Q: Here is the target, thiamine-phosphate synthase: MSFKFPRVYPILDASFLPASGRRAFLHDLGSALADAGVTLLEYRNKFGSDAEIRADAEALRAAMPEEQVKLILDDRADLVEGVGFDGVHVDAGDVPVREARRVVGSGRLVGTYAGGETLLPGVLDEPANYFAIGPVFSTTTKQTEKRPIGVEGVRRLRTQAGPEVVLTAAAGITLESAPRVIEAGATTVAAAAAIFTADDPAAEVRRWLQRLAEI

And here is the starting nanobody: QVQLVESGGGLVQAGDSLRLSCAASGRTDGIGDMAWFRQAPGKEREFVAAITLFSDTLYYADSVRGRFTISKDNAKNTVNLRMNSLKSEDTAIYYCAARKYDDSGSDSSSEDDFYWGQGTQVTVSS

Predicted starting complex, target first:
């Protein structure tokens, strides 16, 4: 049986991490998140050197054993195997997804963005395991390229994707809104700041998991 | 909408210093990390420096480390780049960038992660 996607997918961005004492911080945070019941987590570092990304990823892996937690690396398919991660999340498009799959192999997870108002053409035929949708709610603009799709948009995309596709809903989702997003058809809700700016991120994610288990 | 306006570019000689400034305006409550990128003719846009929203961690590309300093002024929503010991290979259009405040990060591409300024030209003559 393959991996069962959880209701909550925390996105740990390096912007939440301190400049010093980083290994100990990640050890404590990773252990607390694993104890809280996290089974899927993305590590994302847009600005870090290869050395920093490797060190952070290794600290997380040590704190979050592979038998308990699937760790996803943002963008860097090339580093996944070396740091002992379980998959990669890559930019939308047939070429990036096929390249990521080729690099990480058939046994690892690949995720990508699949659309907002509608699914991107052909995206469900790409060799990915999960498909991000959104933005669900807005925290910024009222006009622009990407308008929030809301709960109704999630429902619409679920209908387009069919019942079996893993849809991870992203952007603007809170503890209060997450149940409606799951009920509308998302498999999983992703969150970054909503979890990691809390005073106790592990306690916060535990609240999310408990709240969404009632559905 | 967020608007980013760069200033401070110009023509200088190798070894000189410049200070670039980027002022953010509009809906600035949606701004995360702030960064500078640059693009030389015929090359891809490349990362220069960043300062993170939550931890104020500083990042630098290897090519500028020790010569460039990024800082921010939260009261003015401004990020600055002090560039010392400029070299001809620093010649580029410098872009201010602000990461969109992002609770998940499951967007379609890296460029979708940022608001971008229009850029300011820095030319370093040898």
């Amino acid at each position: 049986m393959s991996f069962k996607f959880p209701r909550v997918y925390p996105i740990l961005d390096a912007s939440f991490l301190p400049a010093s004492g980083r290994r100990a911080f990640l050890h404590d945070l990773g252990s607390a998140l694993a104890d809280a019941g996290v089974t899927l987590l993305e590590y994302r570092n847009k600005f870090g050197s290869d050395a920093e990304i490797r060190a952070d990823a290794e600290a997380l892996r040590a704190a979050m054993p592979e038998e308990q937690v699937k760790l996803i690396l943002d963008d860097r398919a090339d580093l996944v195997e070396g740091v002992g991660f379980d998959g990669v999340h890559v930019d939308a498009g047939d070429v990036p997804v096929r390249e990521a799959r080729r690099v990480v192999g058939s046994g690892r997870l690949v995720g990508t963005y699949a659309g907002g108002e509608t699914l991107l053409p052909g995206v469900l035929d790409e060799p990915a395991n999960y498909f991000a949708i959104g933005p669900v709610f807005s925290t910024t603009t009222k006009q622009t390229e990407k308008r929030p799709i809301g709960v109704e948009g999630v429902r619409r995309l679920r209908t387009q994707a069919g019942p079996e596709v893993v849809l991870t809903a992203a952007a603007g989702i809170t503890l209060e809104s997450a149940p409606r997003v799951i009920e509308a058809g998302a498999t999983t809700v992703a969150a970054a700041a909503a979890i990691f700016t809390a005073d106790d991120p592990a306690a916060e994610v535990r609240r999310w998991l408990q709240r969404l288990a009632e559905i | 909408q967020v608007q980013l306006v760069e200033s401070g570019g110009g023509l200088v000689q190798a070894g000189d210093s410049l200070r670039l400034s980027c002022a953010a305006s509009g809906r600035t409550d949606g701004i995360g990390d702030m960064a500078w990128f640059r693009q030389a003719p015929g090359k891809e846009r490349e990362f220069v420096a960043a300062i993170t929203l939550f931890s104020d961690t500083l990042y630098y590309a290897d090519s500028v480390r020790g010569r460039f300093t990024i800082s921010k002024d939260n009261a003015k929503n401004t990020v600055n780049l002090r560039m010392n010991s400029l070299k001809s290979e620093d010649t580029a259009i410098y872009y201010c960038a602000a990461r969109k405040y992002d609770d998940s990060g499951s967007d379609s591409s890296s460029e979708d992660d940022f608001y971008w300024g229009q850029g300011t030209q820095v030319t370093v003559s040898s």

How do they sit together?

A: The structures and outcomes here all come from a model, with nothing measured. Numbering is sequential along each chain, not by an antibody scheme. The nanobody's D33, A35, F47, A50, Y59, R99 and F114 surround the target's own F47. Its CDR2 lies along target S15 to A19, while CDR3 reaches toward target R44, A170 and A190.

Q: What does G30S/G105L/S106L/D107S do to the nanobody?

A: It is predicted to bind better and becomes the reference, the design to beat. In CDR3, G105 offered a backbone hydrogen bond to target R44; L105 bonds to target H89 instead and packs against Y9, I11, H89, A132 and A190. S106 only grazed the target, whereas L106 lies against its Y113, A132 to P135 and A170. S107 gains hydrogen bonds to target D91 and A92, while S30 in CDR1 stays peripheral. Burying leucines on this largely nonpolar surface plausibly helps, though no mutation is isolated.

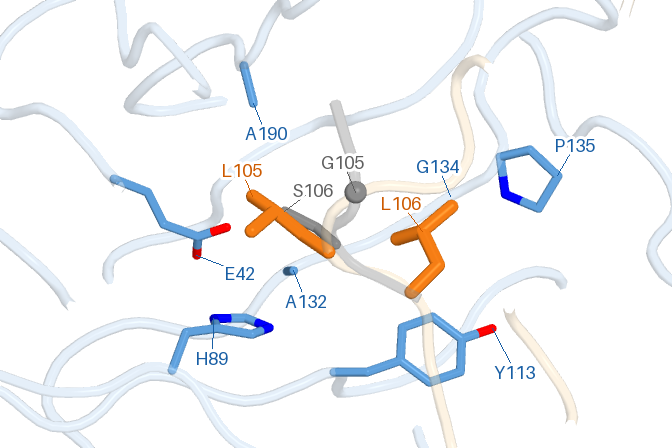
S106L and G105L near target H89, Y113, A132 and P135, with old side chains gray, new ones orange and target residues blue. In every panel, a dashed line is a polar contact in that particular model; the text goes by what most predictions agree on, which may be fewer bonds.

Q: And D33L/Y59Q/S107A/S108Q?

A: This design is expected to be a weaker binder than the reference. L33 removes a negative charge near target D13, and Q108 adds packing on target A92 and Y113. However, A107 loses serine's hydrogen bonds, and Q59 in CDR2 gives up tyrosine's contacts with target G48 and E52, bonding to N45 instead. Those losses may outweigh the gains.

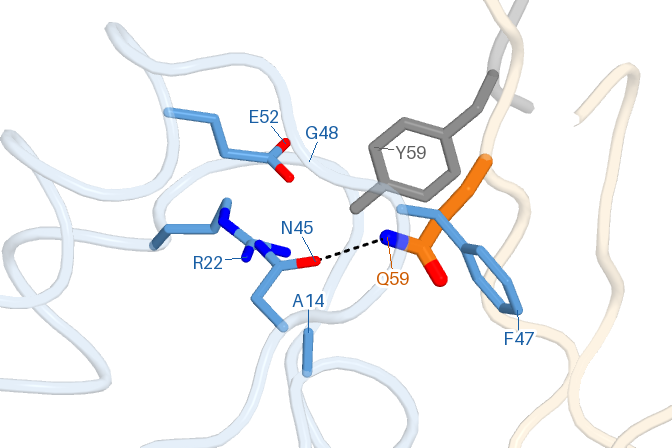
Y59Q beside target N45, F47, G48 and E52.

Q: What about R99Y alone?

A: It comes out ahead in the prediction and is carried forward. In CDR3, R99 formed a salt bridge with target D13 but sat near the like-charged R44. Y99 hydrogen-bonds to both and packs on target D13 and K46. A neutral hydroxyl probably suits this patch of mixed charge because it can partner either sign without repulsion.

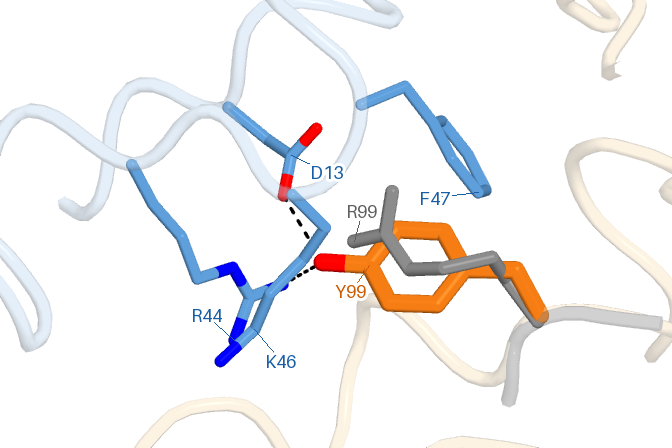
R99Y among target D13, R44, K46 and F47.

Q: How does S30E/F54Y/S108A/D113G compare?

A: The prediction is about level, so the reference stays. Y54 keeps phenylalanine's packing on target F16 and T197, and position 108 still makes only glancing contact. E30 loses touch with target T140, and G113 gives up a salt bridge to target K46. That bridge may be dispensable, or new hydrogen bonds from the nanobody's K100 and Y101 may compensate.

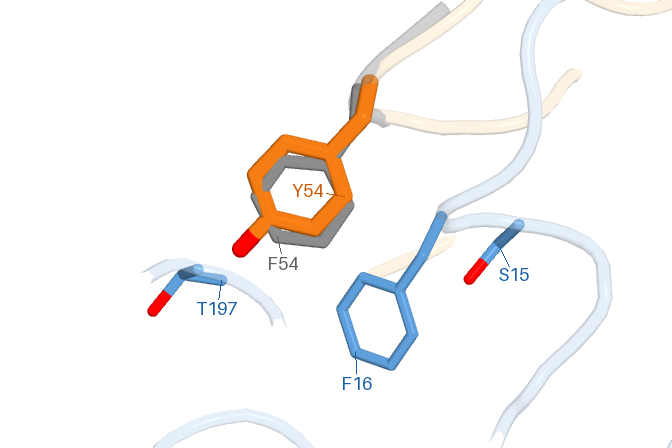
F54Y beside target S15, F16 and T197.

Q: What if L105V shortens that leucine?

A: It is predicted to be harmless, but no improvement, and leucine stays. Valine retains the backbone bond to target H89 and packing on H89 and A132, while losing Y9 and I11. Reaching those two residues seems optional.

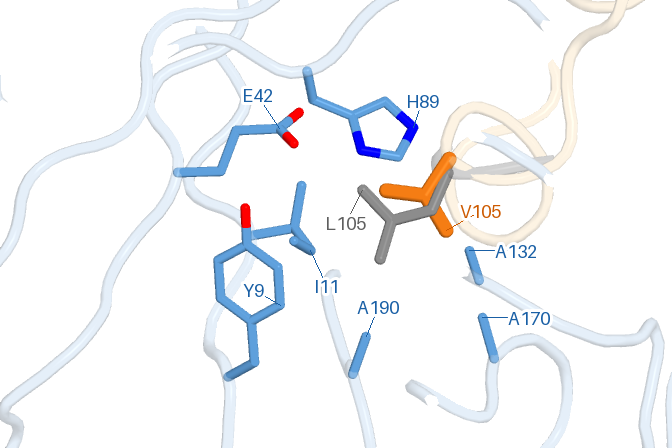
L105V near target Y9, I11, H89 and A132.

Q: And S104E, next door?

A: The model sees little difference, leaving the reference in place. Serine only brushed target I11 and R44. Glutamate packs on target I11, A191 and A192 and hydrogen-bonds to the A192 backbone. Contacts fade elsewhere, at the nanobody's Q1, S30 and T57, perhaps cancelling the gain.

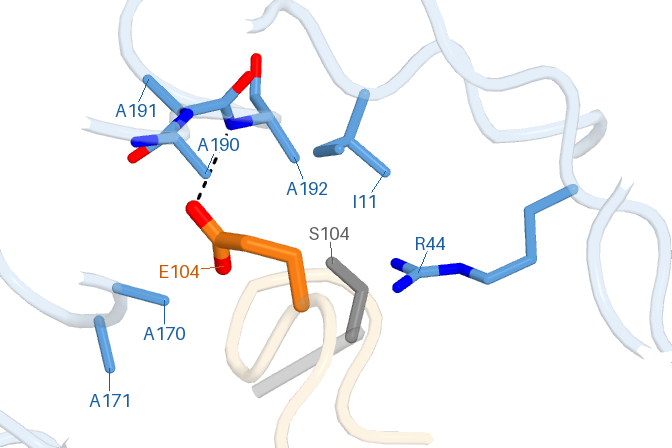
S104E near target I11, R44, A191 and A192.

Q: What comes of S55T/Y59L/K100Y/Y101Q?

A: The design is far less likely to bind, by the model. T55 keeps its bond to the target's L17 backbone, but L59 loses target G48 and E52. Y100 forfeits lysine's salt bridge to target E145. Q101 trades packing on target A193 and a backbone bond to R44 for contacts with D13 and S15. Any of these losses could contribute.

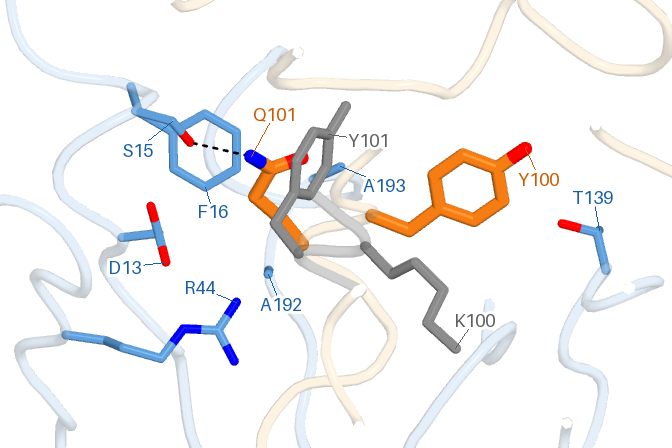
Y101Q and K100Y near target D13, S15, F16, R44 and T139.

Q: What does D33A do by itself?

A: It is predicted to be helpful, and this design becomes the reference. The CDR1 aspartate sat close to target D13, negative against negative. Alanine still packs on target F47, and the nanobody's Y99 and Y101 gain packing on target F47 and D13 respectively. Relief of repulsion is a likely reason. D33L also removed the charge, but its companion mutations may have masked any benefit.

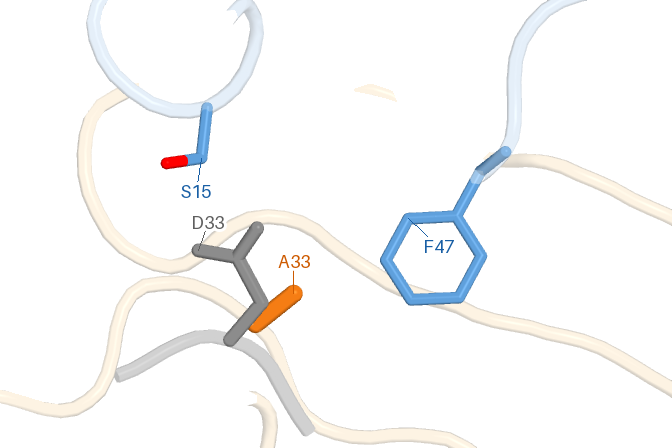
D33A beside target S15 and F47.

Q: How does G32D/L105I/S108R/D113L fare?

A: It falls far behind in the prediction. D32 finds no lasting partner, and I105 swaps target Y9 for A170. R108 packs on target Y113 but brings positive charge near K146, while L113 loses salt bridges to target R44 and K46. The charge changes are plausible culprits, though D113G was tolerated in another combination.

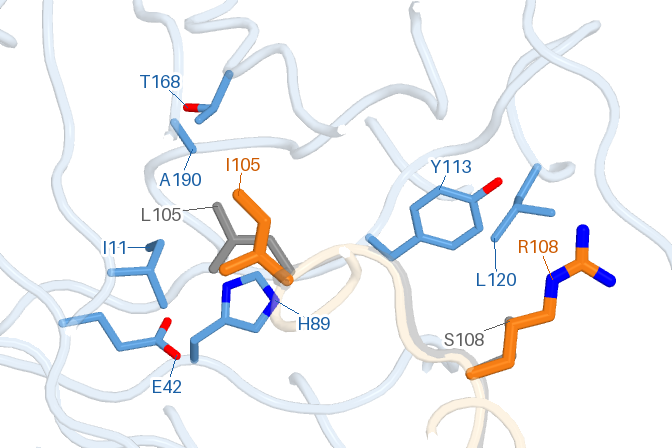
L105I and S108R near target I11, H89, Y113 and A190.

Q: And G32H/Y101Q/L106M/F114I?

A: This one is expected to be a much weaker binder. In the reference, G32 skims target S15, Y101 rests on target D13, F16 and A193, L106 on the Y113 to P135 patch, and F114 on target F47. The model cannot place the mutant reliably, so no new contacts can explain the drop.

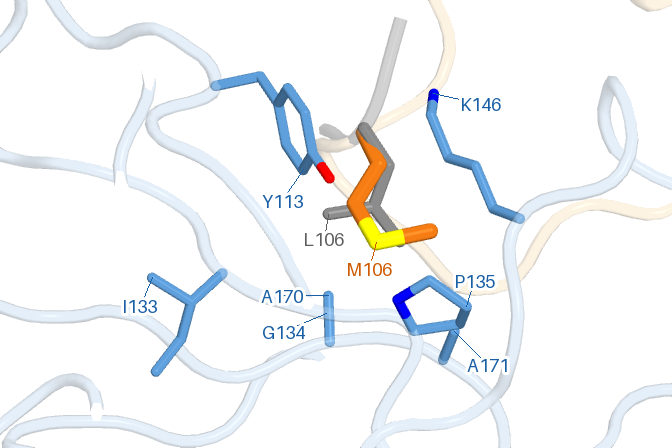
L106M near target Y113, G134, P135 and K146.

Q: What about S108D?

A: Predicted binding is essentially unchanged, and serine stays. Where serine made only light contact, aspartate packs on target Y113 and forms a salt bridge with K146. The charges match, but solvating them may be about as favorable as pairing them.

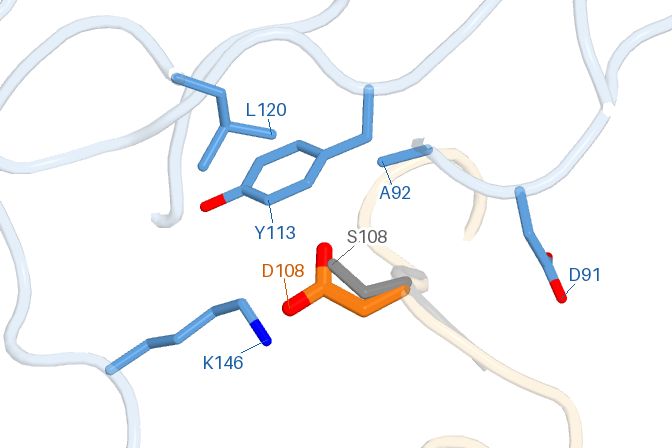
S108D beside target A92, Y113 and K146.

Q: Does Y101F change anything?

A: It is predicted to be harmless, without displacing the reference. Phenylalanine packs on target D13, F16 and A193 just as tyrosine does, suggesting that the hydroxyl adds little.

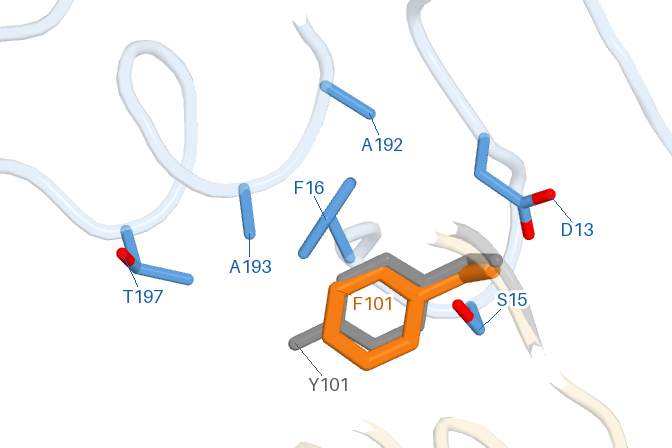
Y101F against target D13, F16 and A193.

Q: And S110H?

A: It ties with the reference in the prediction and is not kept. Either CDR3 residue bonds to target D91 through its backbone, which probably explains why the side chain matters little.

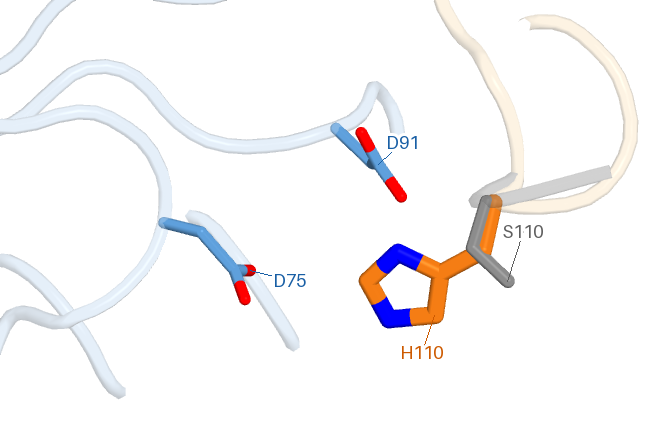
S110H near target D75 and D91.

Q: What happens with A33W/F54H/S104D/L105M?

A: The design is predicted to bind far worse. W33 bonds to target D13 while the nanobody's Y99 loses its hold on D13 and F47, so the bulky ring may be displacing it. H54 loses target T197. D104 forms salt bridges with target R44 and K46 but approaches the acidic E42 and D74. M105 keeps leucine's contacts, making it a less obvious suspect.

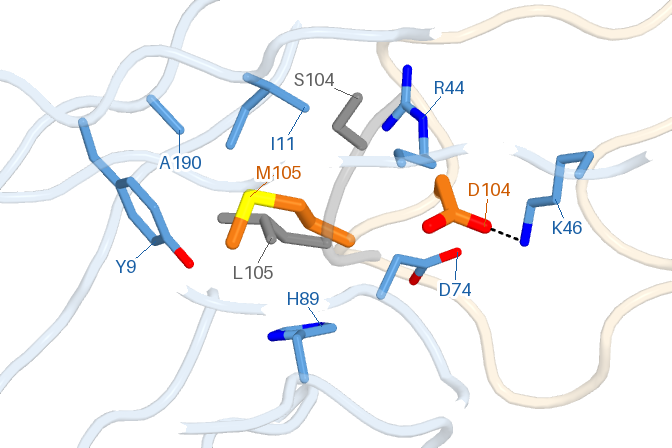
L105M and S104D near target Y9, R44, K46, D74 and H89.

Q: How about G32A/D103S/S104G/D113L?

A: It is less likely to bind, by the model. A32 and S103 touch the target as lightly as their predecessors, and G104 bonds to target R44 through its backbone. L113 again replaces the salt bridges with packing on target K46, and the nanobody's S110 loses its bond to target D91. Those losses, or a more flexible CDR3, could be responsible.

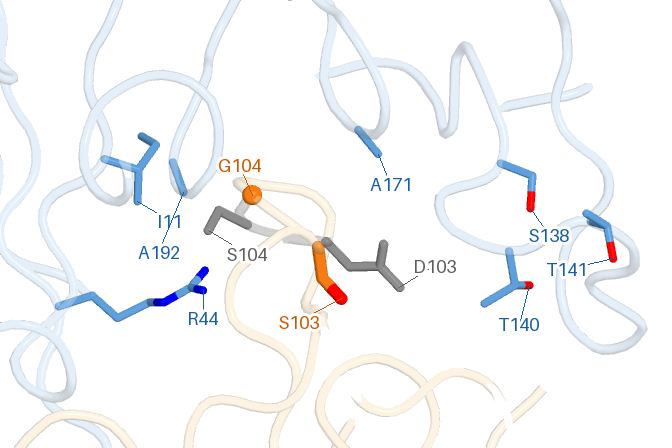
S104G and D103S near target R44, T141 and A171.

Q: And F54V/Y59R/D103N/L105F?

A: It comes out far behind in the prediction. V54 loses the packing on target F16 and T197. R59 pairs with target E52 but sits near the positive R22, and N103 remains marginal. F105 touches more of the target, including E42, Y130 and T168, yet that does not rescue the design and might reflect crowding.

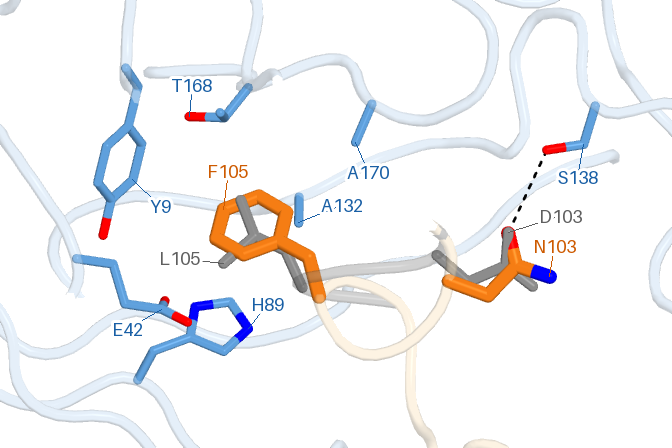
L105F and D103N near target Y9, E42, H89 and T168.

Q: Which design is best overall?

A: The one carrying G30S/D33A/R99Y/G105L/S106L/D107S. It is predicted to bind far better than the start, with a confidently modelled interface. Its sequence is: QVQLVESGGGLVQAGDSLRLSCAASGRTDSIGAMAWFRQAPGKEREFVAAITLFSDTLYYADSVRGRFTISKDNAKNTVNLRMNSLKSEDTAIYYCAAYKYDDSLLSSSSEDDFYWGQGTQVTVSS

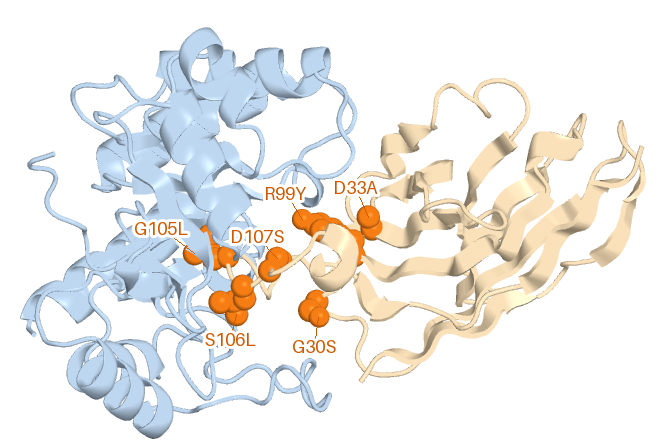
The final complex, with the target pale blue, the nanobody pale orange and side chains that differ from the start as orange spheres.

Q: What does this target want from a binder?

A: The predictions favor nonpolar side chains at nanobody positions 105 and 106: leucine or valine against target H89 and A132, and leucine against target Y113 and P135. The two leucines arrived together, so their separate contributions are unknown. The clearest individual gains are tyrosine at 99, between target D13 and R44, and small, uncharged alanine at 33.

The predictions also support keeping aromatic rings at 54 and 101 around target F16, Y59 against target F47 and E52, and F114 on target F47, though these rings were only ever removed alongside other mutations. Positions 104, 108 and 110 tolerate some substitutions without benefit. Avoid placing like charges near target D13 or R44, and be wary of tryptophan at 33, leucine at 113 and anything larger than glycine at 32, each seen only in combinations predicted to bind worse.